Engineering a nanobody against a DUF1934 domain-containing protein

The starting design is a 114-residue nanobody that meets its target, a DUF1934 domain-containing protein from Lactobacillales, with all three CDR loops and part of its framework. Structures and outcomes alike are computed rather than measured: each effect on binding reflects how a structure prediction model rates the interface.

Target sequence: MKLTIETVLSQGGETMKQRMLADATRLRKDSGFVLSYVEEETNTRVKIEVNTTEATPQVTLHRQGDVRSQMDFHHTKATKGIYELGAGRQMHFEIRTKQVHLEETEEMVLLVLEYQLFQQKQLITSSLVTFQLQIKENV

Starting nanobody: QVQLVESGGGLVQAEGSLRLSCLVSGDVVEPLIQGWYRQAPGKQREFVARIVASGKKHYADSVRGRFTISKDNSKKTLYLQMGSLQPEDTAVYYCRLLSLMEYWGQGTQVTVSS

Here is the predicted structure of the unmutated complex.
Amino acid sequence: MKLTIETVLSQGGETMKQRMLADATRLRKDSGFVLSYVEEETNTRVKIEVNTTEATPQVTLHRQGDVRSQMDFHHTKATKGIYELGAGRQMHFEIRTKQVHLEETEEMVLLVLEYQLFQQKQLITSSLVTFQLQIKENV
Amino acid sequence: QVQLVESGGGLVQAEGSLRLSCLVSGDVVEPLIQGWYRQAPGKQREFVARIVASGKKHYADSVRGRFTISKDNSKKTLYLQMGSLQPEDTAVYYCRLLSLMEYWGQGTQVTVSS
């Protein structure tokens, strides 16, 4: 399945836009689903766990590879983001999620995350990330 | 504001050596990946080398064994030691840093004469 990832990230008045394409899989679960793909440039496996048991989804983004991180997203509660820095060091963020939007059809999955990262009560970045999975039709 | 400034480029004879430096200035959140790319005239920008947060190093096949990437975190500087240089290594070399955002330097010219 084809996954398109679009990111708009802002820091200190600067904005970066990025588009990435990946081959992804979706594993269905009773509580939602997991999207899995590889970021080729960094040889990093990414898992996006989407929990749909409540009206607004809860999301965990997990990276394992040359980039190692975990980010939790919840629409009403501050959550944590952790990045591994070599030699056992970690970088920690408070995540404040402004939007989690999930739309599922027979033809696609659309997941939108809008969030901010904070350190020591200071805004570090604002991000809008769109995941669009195309569900291939049988030929 | 984060800025990446490359230096150490120039003209060198084939089989010669150069050391490129990339100074990172400004307040950057800890780098996850730092690397070097190059672009020859009329060609697409290509990967040369990177060092990831764990310290693991990766090289393009065309430079493996001849180039060495390293960094000095205390100096906020990324290095590329280039040895056994050939005319096909002629390019503009760019420094790249990935943290929460992606940053690129302006590039430094390396010219290898035969």

Residues are numbered sequentially along each chain, not by an antibody scheme. Binder V29, E30 and L32 in CDR1, A53 in CDR2 and L100 in CDR3 cover a hydrophobic patch on the target's strands, including Y83, L85, M91 and F93. Binder M101 lies along the strands carrying target L9 to M16. Two acidic loop residues of the target supply polar contacts: E41 meets binder Y37 and R96, while D66 meets binder R50 and H58.

Each step is compared with the template, the best design so far. Changes always refer to the binder.

Step 1. R50I, in CDR2, receives a predicted verdict of a large loss. In the template, R50 forms a salt bridge with target D66; with isoleucine, the binder cannot be placed reliably on the target. A short hydrocarbon side chain cannot pair with a carboxylate, which suggests that this bridge helps fix the binder's position. The template stays.

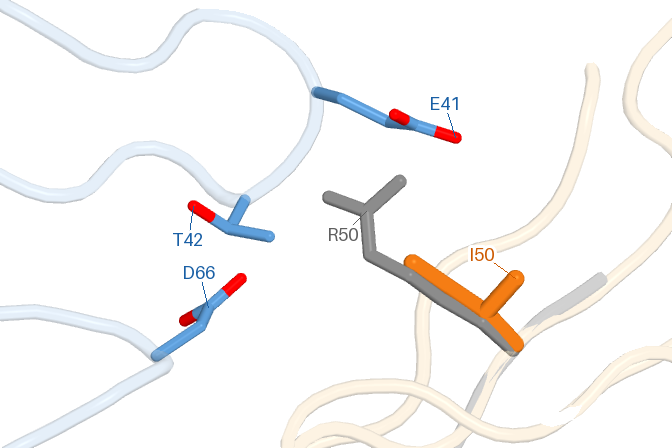
R50I laid onto the earlier pose near target E41, T42 and D66, with the old side chain gray, the new one orange and target residues blue. Here and below, any dashes link polar atoms that lie close in one sampled model; only those that persist from model to model count as bonds in the text.

Step 2. The binder with L32Y, in CDR1, is predicted to bind less avidly than the template. L32 rests against target Y83, whereas the tyrosine variant has no dependable modelled placement. The larger, more rigid ring with its polar hydroxyl may fit poorly where leucine sits. L32 is retained.

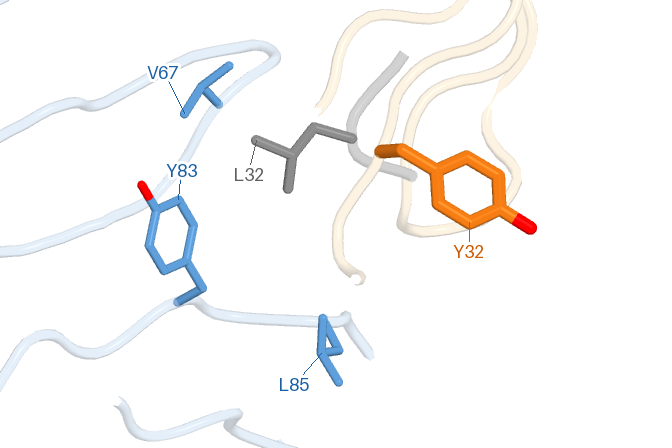
L32Y with target V67, Y83 and L85.

Step 3. Incorporating E30I+I33V, both in CDR1, is expected to boost affinity. E30 lies against target L85 and M91 and forms a salt bridge with R89; I30 gives up that bridge and meets the target's aromatic Y83 and F93. I33 contacts target T42 and V67, while the smaller V33 only grazes E41 and T42. Nearby, binder V29 moves from target M91 to I124. Replacing a charge with a hydrocarbon on a hydrophobic patch is a plausible source of the gain, but neither change is tested alone. Both enter the template.

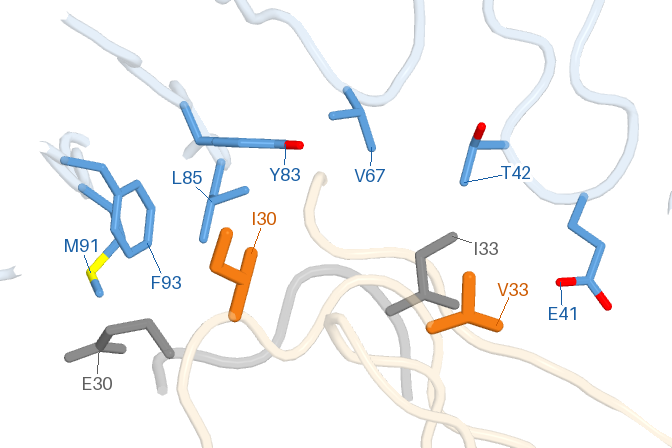
E30I+I33V with target E41, T42, V67, Y83, L85, M91 and F93.

Step 4. The computed outcome of V33R+M101T, in CDR1 and CDR3, is a large loss of engagement. Beforehand, V33 makes only glancing contact and M101 lies against target L9 and M16; afterwards, no trustworthy arrangement emerges. Arginine may crowd position 33, and threonine may be too short to replace methionine, but the two effects cannot be separated. Neither change is kept.

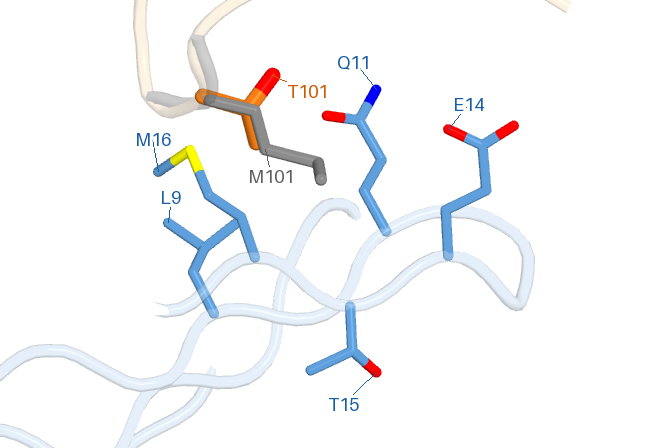
M101T laid onto the earlier pose, with target L9, Q11, E14, T15 and M16.

Step 5. For S54D+K56Y, both in CDR2, the predicted verdict is a loss. S54 skims target D66 and L85, and K56 skims D66. Both new side chains contact target R89, with D54 forming a salt bridge, but the binder now sits differently. Attractive local contacts apparently do not make up for leaving the earlier arrangement, and the template stands.

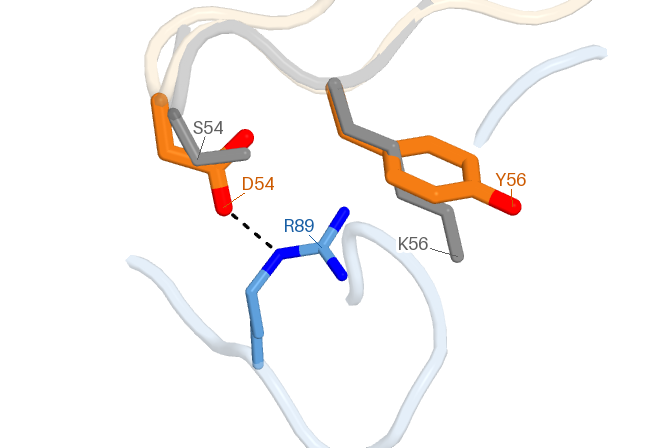
S54D+K56Y with target R89, the old binder laid onto the new pose.

Step 6. The binder with E102R, in CDR3, is predicted to bind far more avidly than the template. E102 only brushes target M16, whereas R102 lies against Q18. Binder Y37 and L98 gain packing against target E41, although a few contacts disappear, including the hydrogen bond from binder Y103 to target Q11. Charge is the likely explanation: E102 sits close to target E41 in the starting design, and arginine turns repulsion from this acidic region into attraction. E102R joins the template.

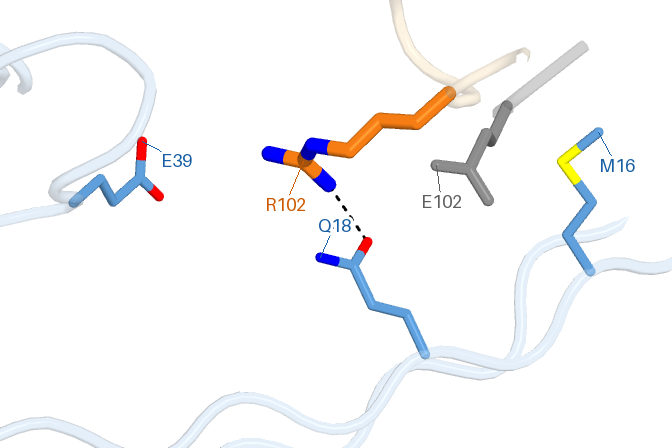
E102R with target M16, Q18 and E39.

Step 7. Incorporating S54A, in CDR2, is expected to leave affinity about the same. Serine and alanine both make only faint contact with target L85 and G86, so the hydroxyl seems to contribute little. The template keeps S54.

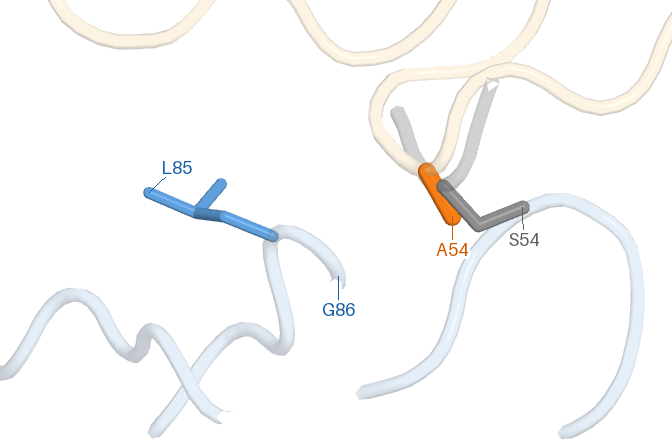
S54A with target L85 and G86.

Step 8. The computed outcome of L98V, in CDR3, is essentially no change in engagement. Leucine lies against target E41, and the shorter valine against neighbouring T42. One modest contact appears to substitute for another, and L98 stays.

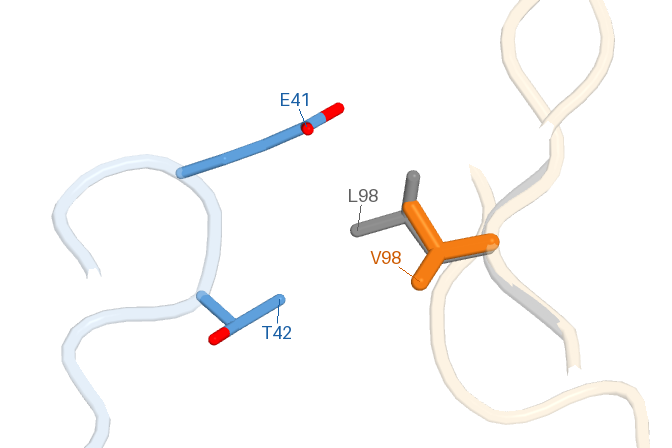
L98V with target E41 and T42.

Step 9. For L98R, the predicted verdict is neutral. Arginine exchanges leucine's contact with target E41 for a salt bridge to E39, but also approaches the target's positively charged R63. Attraction and repulsion may cancel. Together with step 8, this suggests a tolerant position, and the template is unchanged.

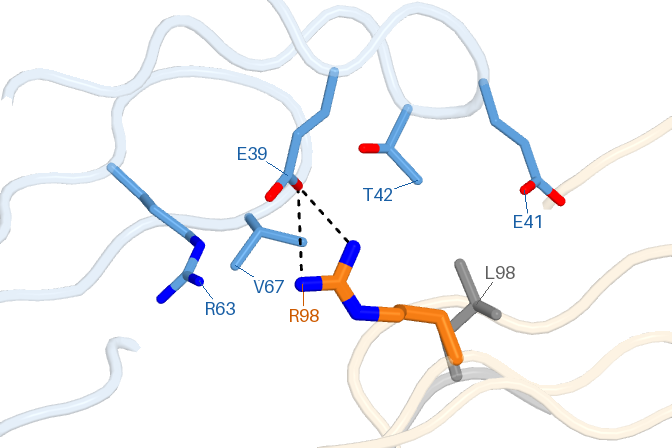
L98R with target E39, E41, T42, R63 and V67.

Step 10. The binder with V33R+R102E, in CDR1 and CDR3, is predicted to bind far less avidly than the template. Where V33 grazes the target, R33 hydrogen-bonds to the backbone of T42 and forms a salt bridge with D66. However, position 102 trades its contact with target Q18 for a negative charge near E41, and binder Y37 loses its hydrogen bond and packing with E41. Undoing step 6 could account for much of the loss, though V33R also features in step 4 and may contribute. Both changes are discarded.

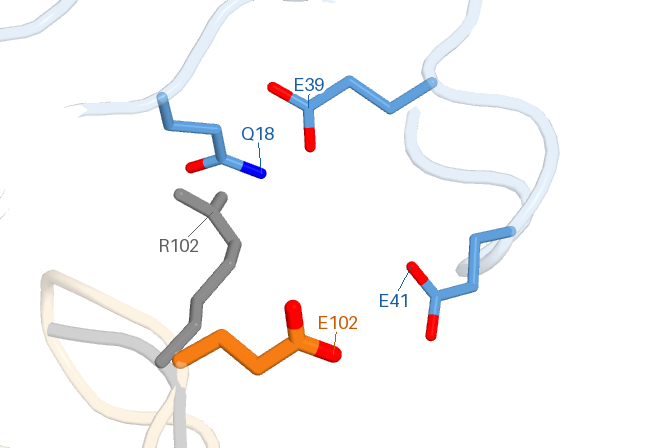
R102E with target Q18, E39 and E41.

Step 11. Incorporating M101R, in CDR3, is expected to make little difference to affinity. Methionine runs along target L9, S10, Q11, E14 and M16. Arginine preserves the contacts with L9 and Q11 and forms a salt bridge with E14, while binder R102 loses touch with target Q18. The long side chain and new charge pair probably offset the packing given up. M101 remains.

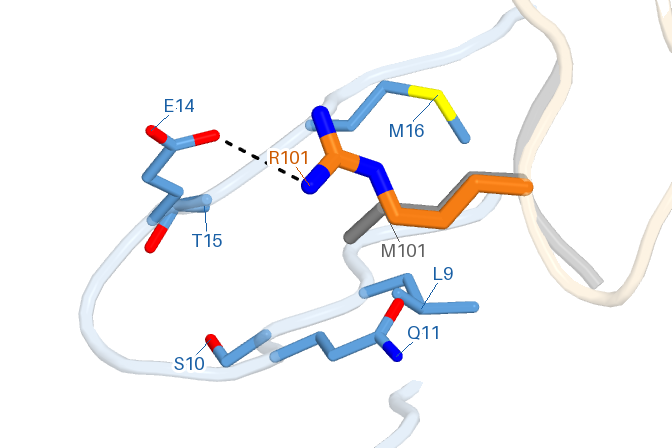
M101R with target L9, S10, Q11, E14, T15 and M16.

Step 12. The computed outcome of R96T, in CDR3, is a loss of engagement. R96 forms a salt bridge with target E41, whereas threonine makes no consistent contact, and binder L98 also loses its hold on E41. New packing elsewhere does not compensate, suggesting that arginine's reach and charge matter here. R96 is retained.

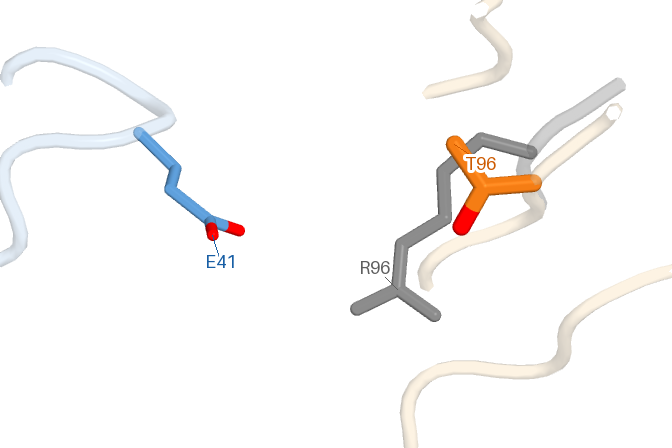
R96T with target E41.

Step 13. For V29R, in CDR1, the predicted verdict is neutral. Valine contacts target F93 and I124; arginine keeps only I124, but binder L100 picks up F93. The patch thus stays covered, which may explain why a charge is tolerated here. The template keeps V29.

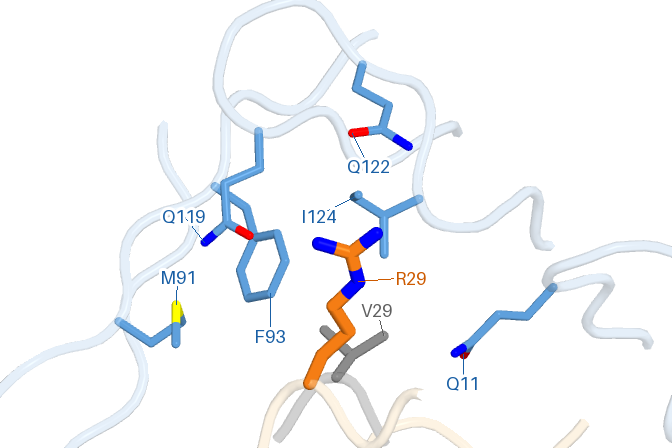
V29R with target Q11, M91, F93, Q119, Q122 and I124.

Step 14. The binder with I30F+R50T, in CDR1 and CDR2, is predicted to bind far less avidly than the template. I30 nestles against target Y83, L85 and M91, while R50 bridges to D66 and hydrogen-bonds to the backbone of E41. The variant cannot be positioned with any certainty. Since replacing R50 alone is comparably damaging in step 1, its removal may be explanation enough, leaving the effect of I30F unknown. Neither change is adopted.

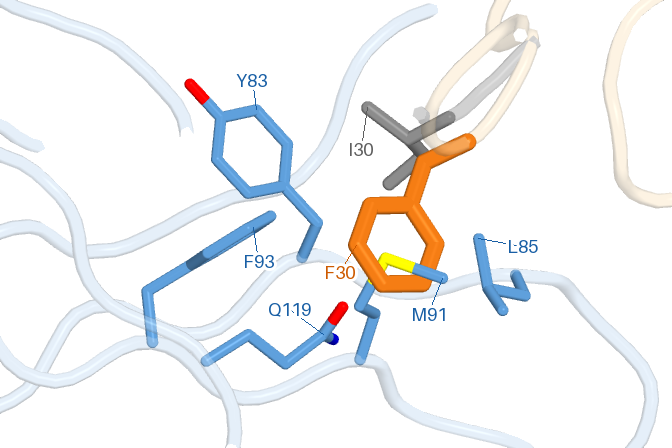
I30F laid onto the earlier pose, with target Y83, L85, M91, F93 and Q119.

Step 15. Incorporating P31I, in CDR1, is expected to boost affinity. Proline makes no consistent contact, and isoleucine only brushes target L85, so direct contact hardly explains the gain. Elsewhere, binder H58 gains packing against target D66, and binder L100 against F93. Removing proline's backbone constraint may let the loop settle more favorably. P31I is carried forward.

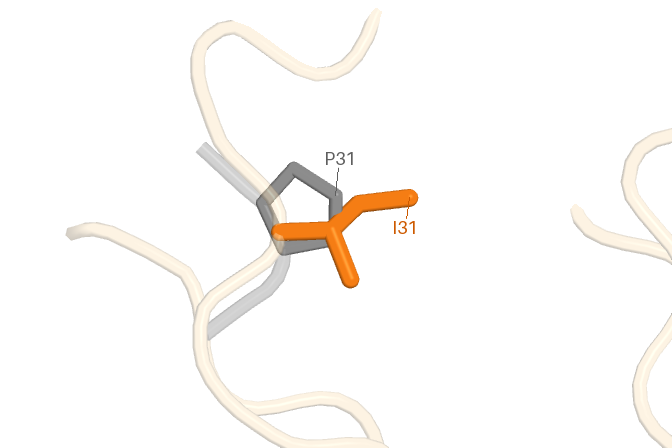
P31I, with no target residue close enough to be drawn.

The best design overall carries E30I+P31I+I33V+E102R. Its interface is modelled with confidence, and it is predicted to bind far better than the starting nanobody. In this model, binder R102 joins R96 in forming a salt bridge with target E41.

Final nanobody: QVQLVESGGGLVQAEGSLRLSCLVSGDVVIILVQGWYRQAPGKQREFVARIVASGKKHYADSVRGRFTISKDNSKKTLYLQMGSLQPEDTAVYYCRLLSLMRYWGQGTQVTVSS

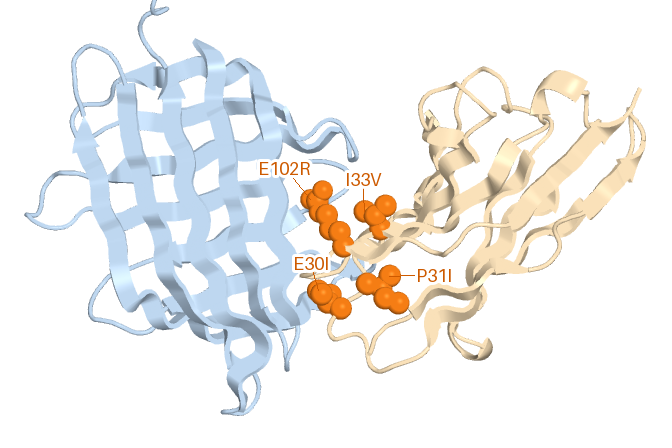
The final complex, with the target pale blue, the binder pale orange and side chains that differ from the start as orange spheres.

The predictions favor a binder that meets the target's acidic loops with long, positive side chains: R50 for target D66, and R96 and R102 for target E41. Binder Y37 and H58 support these pairs with hydrogen bonds. On the hydrophobic patch around target Y83, L85, M91 and F93, the favored design uses aliphatic side chains, notably I30, L32 and L100, with isoleucine preferred to proline at binder position 31. Along the strands from target L9 to M16, a long side chain at binder position 101, either methionine or arginine, serves well. Binder positions 29, 54 and 98 tolerate the single changes tried, without predicted benefit.

The predictions disfavor short, uncharged replacements for R50 or R96, a negative charge at binder position 102 and tyrosine at 32. They also counsel caution with arginine at 33 and with D54 and Y56, each tested only in combination. A new salt bridge is no guarantee of a predicted gain, particularly if it comes with a nearby like charge, a shifted pose or lost contacts to target E41.